The target was the alpha subunit of DNA-directed RNA polymerase from Nonomuraea, possibly a single domain of it.

Target sequence: MSTLAELVAATGLPASHPIRQLPSVTWHIANPLDRVGIRTLGDLADHCDDEMLRYTGFGPGRLTKLKEALATLGGGA

Starting minibinder, 77 residues: MSEEDAERKVAEDLRQIRALPPDQSLEELEDIEDFLEYLLRDVRRMRGPRREELIREIRRLLRMIRARIRAARRRMQ

Predicted structure:
């Protein structure tokens, strides 16, 4: 699975782009991230998978959904 | 973030789950079930004053969401 930094770069969107404005990112994905200060694509790009999986309510399923949302936006298969 | 702040944020998520519209897709219901399971895991590790209250509420919502999942699966048969 690609890193968050790689997936974010592939979107072509600015680092200031809000996570909540991404298609397919639901409130139950965005809320846990917002609570720890992860609000933009730039914020996401600064995190590895292990850091993400330590946040309250953020398990592997949500990380996978987030990565799928980014991959779809960046024109992935 | 303090455990009291984390408990408050979890409570906000649970209110949002209680307010879910009735027409949620099976995929969304399964995502919410996963979210509740990870919230339960994380709240069990907390030491805040609302811990037992939140555990009780998460378990109640899990029962409700699982019932909706079962109903949705029957409609697909």
């Amino acid at each position: 699975m690609s890193t968050l930094a790689e997936l974010v770069a592939a979107t072509g969107l600015p680092a200031s782009h809000p996570i909540r404005q991404l298609p397919s990112v639901t409130w139950h994905i965005a809320n846990p991230l917002d609570r720890v200060g992860i609000r933009t694509l730039g914020d996401l790009a600064d995190h590895c998978d292990d850091e993400m999986l330590r946040y309250t309510g953020f398990g592997p399923g949500r990380l996978t959904k987030l990565k799928e949302a980014l991959a779809t936006l960046g024109g992935g298969a | 973030m303090s455990e009291e702040d984390a408990e408050r944020k979890v409570a906000e998520d649970l209110r949002q789950i209680r307010a879910l519209p009735p027409d949620q897709s099976l995929e969304e219901l399964e995502d919410i079930e996963d979210f509740l399971e990870y919230l339960l895991r994380d709240v069990r590790r907390m030491r805040g004053p609302r811990r037992e209250e939140l555990i009780r509420e998460i378990r109640r919502l899990l029962r409700m969401i699982r019932a909706r999942i079962r109903a949705a699966r029957r409609r697909m048969q």

The site on the target combined a largely helical stretch bearing Trp27, His28, Pro32 and Arg35, a loop running through Thr56, Gly57 and Gly59, and a helix presenting Gly61, Arg62 and Lys65. The binder faced it with its first two helices. All structures and effects on binding were computational predictions, not experimental measurements. Each mutant was made from, and compared with, the best design so far, called the working design.

## Mutant 1: K9I/Y38A

Binder Lys9, in helix 1, lay against target Arg35 and made a backbone hydrogen bond to it, while Tyr38, in helix 2, covered target Gly57, Gly59 and Pro60. With isoleucine and alanine in their places, the mutant ranked far worse. No reliable binding arrangement emerged, and the loss could not be assigned to either swap.

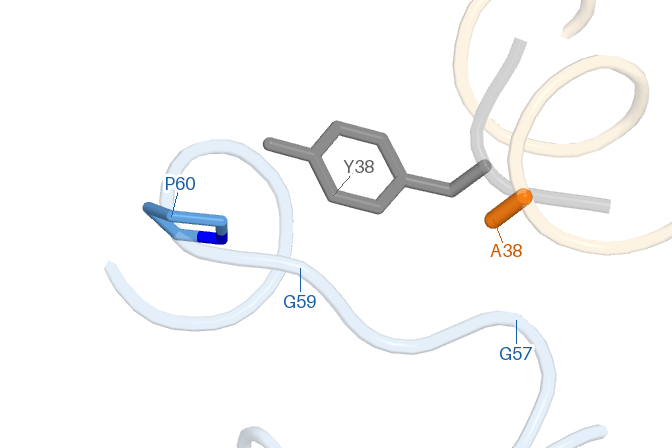
Y38A beside target Gly57, Gly59 and Pro60, with the old side chain in gray, the new one in orange and target residues in blue. Throughout, dashed lines are the polar contacts of just the one model drawn; a bond that most other predictions lack is treated as absent in the text.

## Mutant 2: K9R/R41A

Arginine replaced binder Lys9 at target Arg35, and alanine replaced binder Arg41, a helix 2 residue that only grazed target Leu53. The predicted effect was strongly negative. The binder's placement became uncertain, leaving no dependable contacts with which to tell the swaps apart.

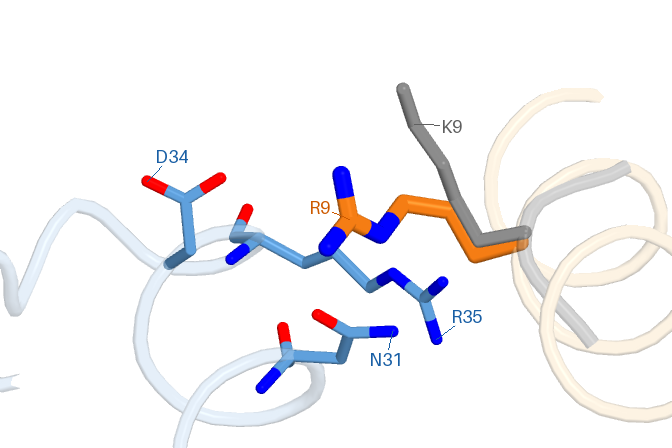
K9R, overlaid on the earlier design's pose, near target Asn31, Asp34 and Arg35.

## Mutant 3: D34E/Y38D

In binder helix 2, Asp34 formed a salt bridge with target Arg62, and Tyr38 rested on the target's Gly57–Pro60 segment. When they became glutamate and aspartate, computed binding went up, making this the working design.

Glu34 paired with target Arg62 and Lys65, although binder Glu27 lost its bridge to Lys65. Asp38 kept contact with target Gly57 and hydrogen-bonded to the Gly59 backbone. Glutamate's longer reach and the extra negative charge near a basic patch may both have helped, but neither swap was tested alone.

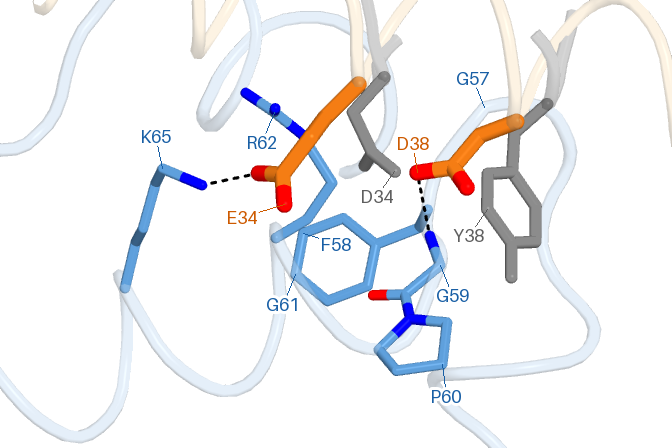
D34E and Y38D with target Gly57 through Arg62, and Lys65.

## Mutant 4: R41Q

Binder Arg41, now in marginal contact with target Gly59, was changed to neutral glutamine. Predicted affinity was much lower, and the complex could not be modeled with confidence. So faint a contact did not explain the drop; the arginine may have supported the binder's own acid-rich helix.

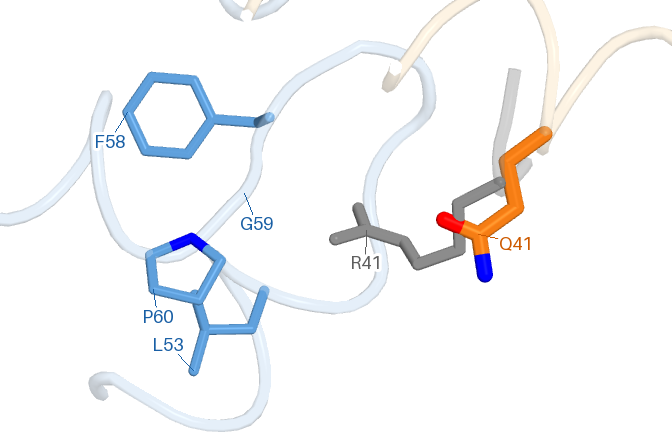
R41Q near target Leu53, Phe58, Gly59 and Pro60.

## Mutant 5: K9F

Phenylalanine replaced binder Lys9, which still had its packing and backbone hydrogen bond with target Arg35. The swap was predicted to boost binding and was carried forward alongside D34E/Y38D.

Phe9 lay against Arg35, though this model lacked the hydrogen bond and the contact of binder Asp38 with target Gly57. A flat aromatic ring can make a cation–π interaction with arginine, which plausibly suited this spot better than another positive charge.

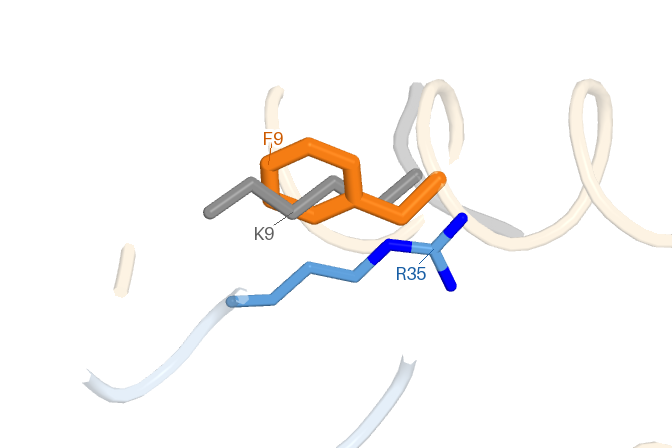
K9F beside target Arg35.

## Mutant 6: E34R

Binder Glu34 touched target Gly61, hydrogen-bonded to its backbone and formed salt bridges with Arg62 and Lys65. Reversing its charge with arginine sent computed binding sharply down.

Arg34 merely brushed Arg62. Binder Glu27 and Asp38 took up bridges to target Lys65 and Arg62, respectively, but Asp38 lost its bond to target Gly59 and binder Phe35 left target Pro32. Repulsion from the basic patch was the likely cause.

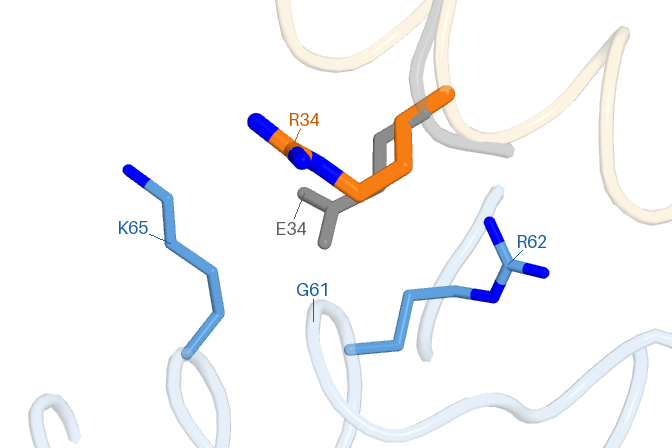
E34R with target Gly61, Arg62 and Lys65.

## Mutant 7: M1W

Met1, in the binder's N-terminal loop, leaned on target Arg35 and was exchanged for tryptophan. This mutant ranked far worse. Trp1 contacted target Val36 instead, and binder Phe35 lost touch with target Pro32. The bulky, rigid ring may have been unable to settle where flexible methionine had.

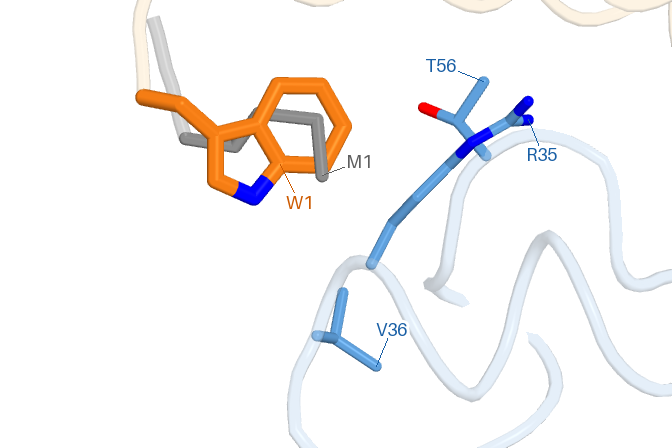
M1W near target Arg35, Val36 and Thr56.

## Mutant 8: D42A

Binder Asp42, in helix 2, sat against target Thr56 and hydrogen-bonded to the Gly57 backbone. Trimming it to alanine was predicted to diminish binding. Ala42 still touched Thr56, but the hydrogen bond was gone, as was the packing of binder Glu34 against target Gly61. The carboxylate probably helped fasten the helix to the target loop.

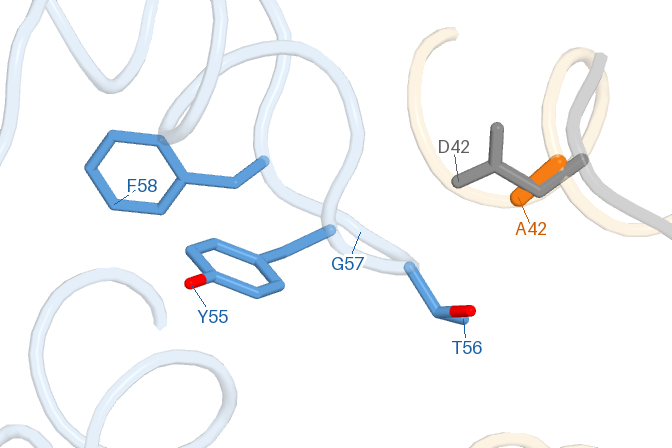
D42A beside target Tyr55, Thr56, Gly57 and Phe58.

## Mutant 9: L39T

Threonine replaced binder Leu39, a helix 2 residue that scarcely reached target Gly57. The predicted effect was large and negative.

Thr39 only skimmed target Arg62. Binder Asp31 lost its backbone hydrogen bond to that arginine, Glu34 lost its salt bridge to it, and Phe35 came off target Trp27. Leucine may have held helix 2 in position, a role less suited to small, polar, β-branched threonine.

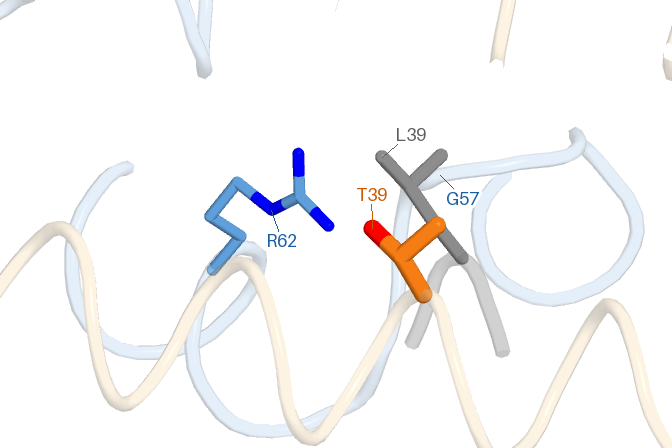
L39T with target Gly57 and Arg62.

## Mutant 10: F9L

Binder Phe9, whose ring rested against target Arg35, was swapped for leucine. Computed binding fell steeply, and no trustworthy pose was found. Leucine is hydrophobic but not aromatic, which suggested that hydrophobicity alone did not account for phenylalanine's advantage.

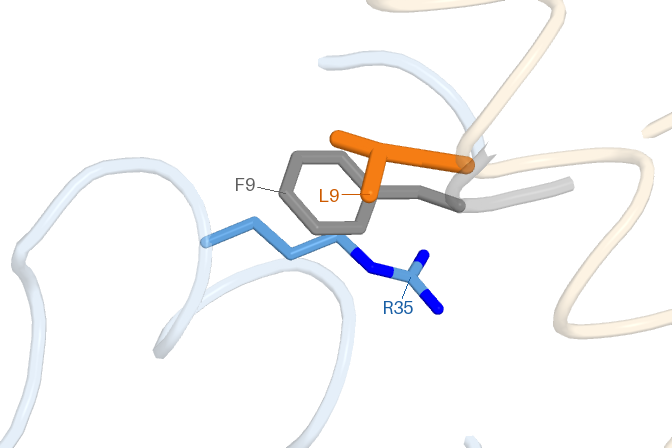
F9L next to target Arg35.

## Mutant 11: V10L

Val10, in binder helix 1, made glancing contact with target Thr56 and was enlarged to leucine. Predicted affinity was lower. Leu10 had no consistent target contact, and target Arg62 switched its salt bridge from binder Glu34 to Asp38. The larger side chain may have shifted the binder's helices, though the contacts gave no direct explanation.

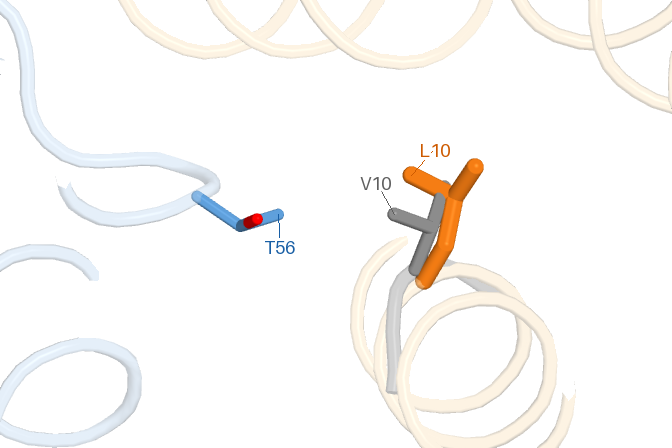
V10L near target Thr56.

## Mutant 12: F9S

Small, polar serine took the place of binder Phe9 against target Arg35. The mutant ranked much worse, even though Ser9 both touched Arg35 and hydrogen-bonded to it. That bond apparently could not make up for the broad face of the ring.

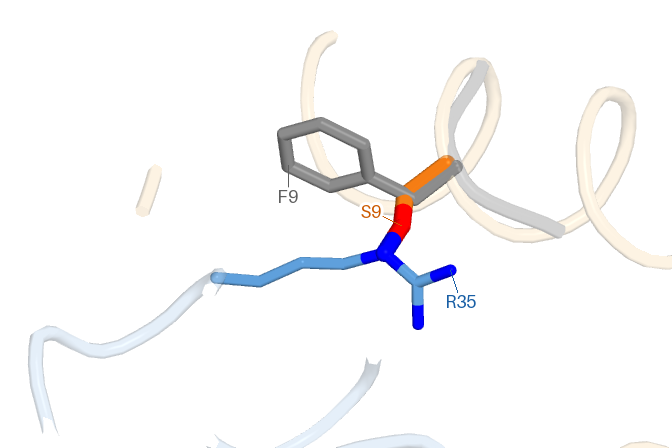
F9S beside target Arg35.

## Mutant 13: E34R/D38A

Binder Glu34, which engaged target Gly61, Arg62 and Lys65, became arginine, while Asp38, bonded to the target Gly59 backbone, became alanine. Together the swaps were predicted to diminish binding greatly. The binder could not be placed reliably. This agreed with the result for E34R alone and left the share of D38A unknown.

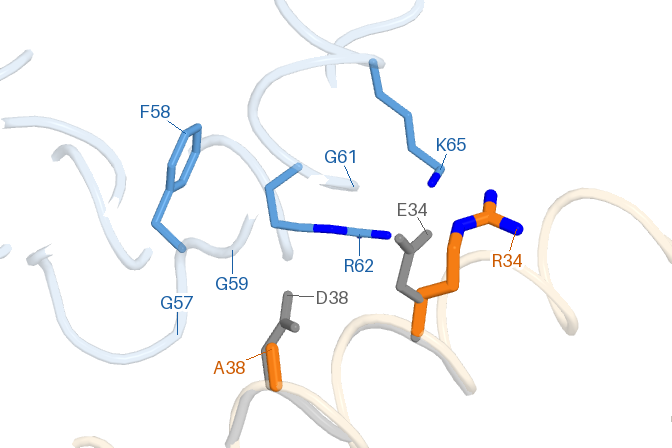
E34R and D38A, overlaid on the earlier design's pose, with target Gly57, Gly59, Gly61, Arg62 and Lys65.

## Mutant 14: E28N

Glu28, in binder helix 2, lay against target His28 and hydrogen-bonded to it. With asparagine there, computed binding went down. Asn28 made no lasting target contact, although binder Ile32 now touched His28. The shorter, uncharged side chain probably could not hold on to the histidine.

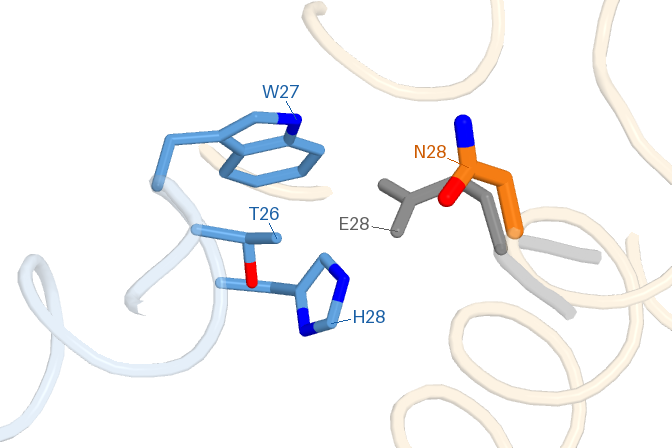
E28N near target Thr26, Trp27 and His28.

## Mutant 15: F9I

Isoleucine was put in place of binder Phe9, the packing partner of target Arg35. Predicted affinity was far lower, with no dependable model of the complex. As with leucine, an aliphatic side chain seemed a poor substitute for an aromatic one.

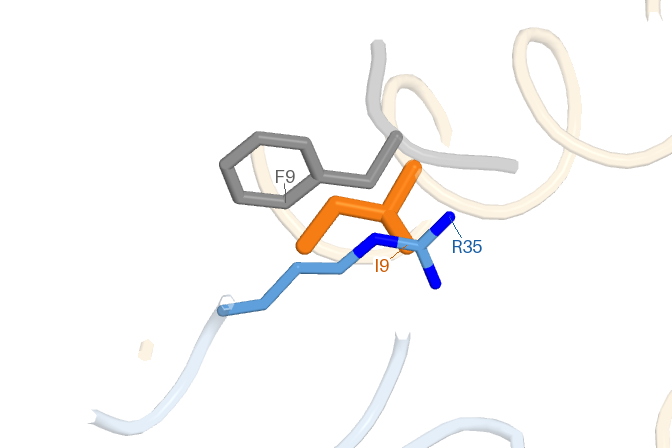
F9I with target Arg35.

## Mutant 16: Q24E

Binder Gln24, in the loop before helix 2, had no persistent target contact and was changed to glutamate. The predicted effect was positive, and the mutant became the working design.

Glu24 likewise stayed off the target. Elsewhere, binder Ile32 gained packing against target Trp27 and His28, while binder Glu34 and Phe35 lost theirs against target Gly61 and Pro32, respectively. The benefit was presumably indirect, perhaps from long-range attraction to the basic site or a small adjustment of helix 2.

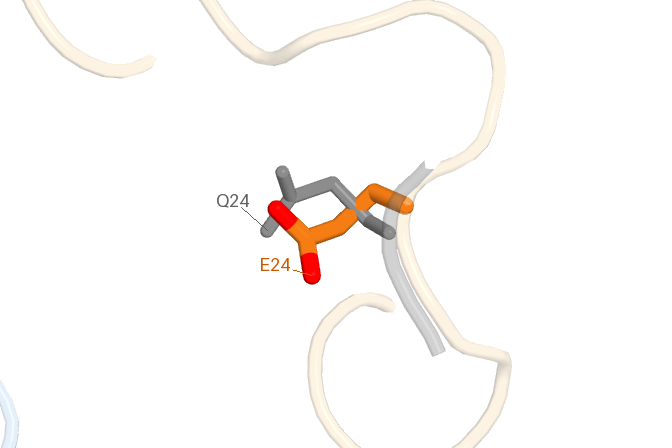
Q24E, with no target residue near enough to be drawn.

## Mutant 17: F35L/D42N

Binder Phe35, in helix 2, nestled among target Trp27, His28, Gly57 and Arg62, and binder Asp42 touched target Thr56 and bonded to the Gly57 backbone. With leucine and asparagine at these positions, the mutant ranked far worse. Its binding geometry was unresolved. Loss of the central ring, the carboxylate or both could have been responsible.

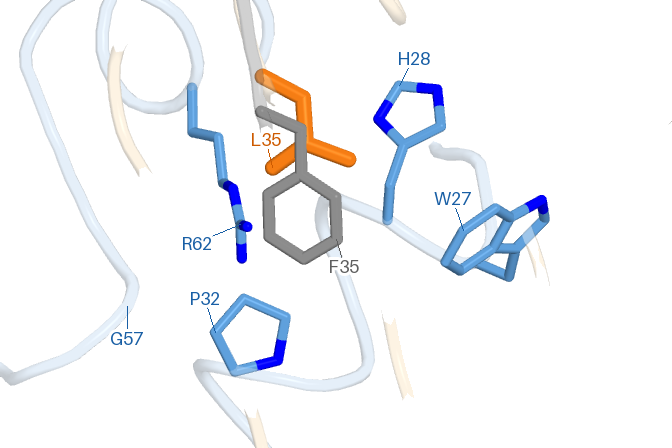
F35L among target Trp27, His28, Pro32, Gly57 and Arg62.

## The final design and what the predictions favored

The best design was mutant 16, carrying K9F/Q24E/D34E/Y38D. It ranked far better than the starting binder, and its interface was predicted with confidence.

Final sequence: MSEEDAERFVAEDLRQIRALPPDESLEELEDIEEFLEDLLRDVRRMRGPRREELIREIRRLLRMIRARIRAARRRMQ

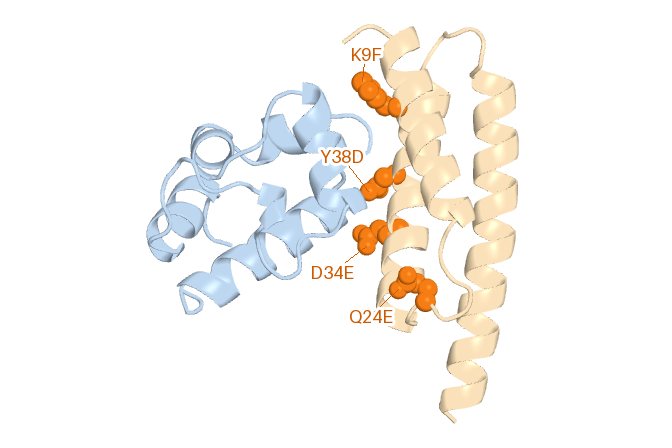
The whole final complex, with the target in pale blue, the binder in pale orange and the side chains that differ from the start as orange spheres.

The predictions favored a binder that surrounded a hydrophobic center with acidic side chains. In that center, binder Ile32 and Phe35 met target Trp27 and His28, with binder Asp13, Gln16 and Ile17 also against Trp27. At target Arg35, the preferred partners were aromatic Phe9 and flexible Met1, accompanied by salt bridges from binder Glu12 and Asp13.

Along helix 2, the favored acids served both charged and backbone partners. Binder Glu28 reached target His28, Asp31 and Glu34 engaged target Arg62 and Lys65, and Asp38 and Asp42 bonded to the target backbone at Gly59 and Gly57. Single swaps supported the choices at positions 28, 34 and 42, as well as glutamate at position 24, outside the interface.

The predictions argued against aliphatic or small residues at binder position 9, tryptophan at position 1, a positive charge at position 34, and shorter, neutral side chains at positions 28 and 42. They also favored keeping Val10, Leu39 and Arg41, which hardly touched the target yet gave lower predicted affinity when replaced.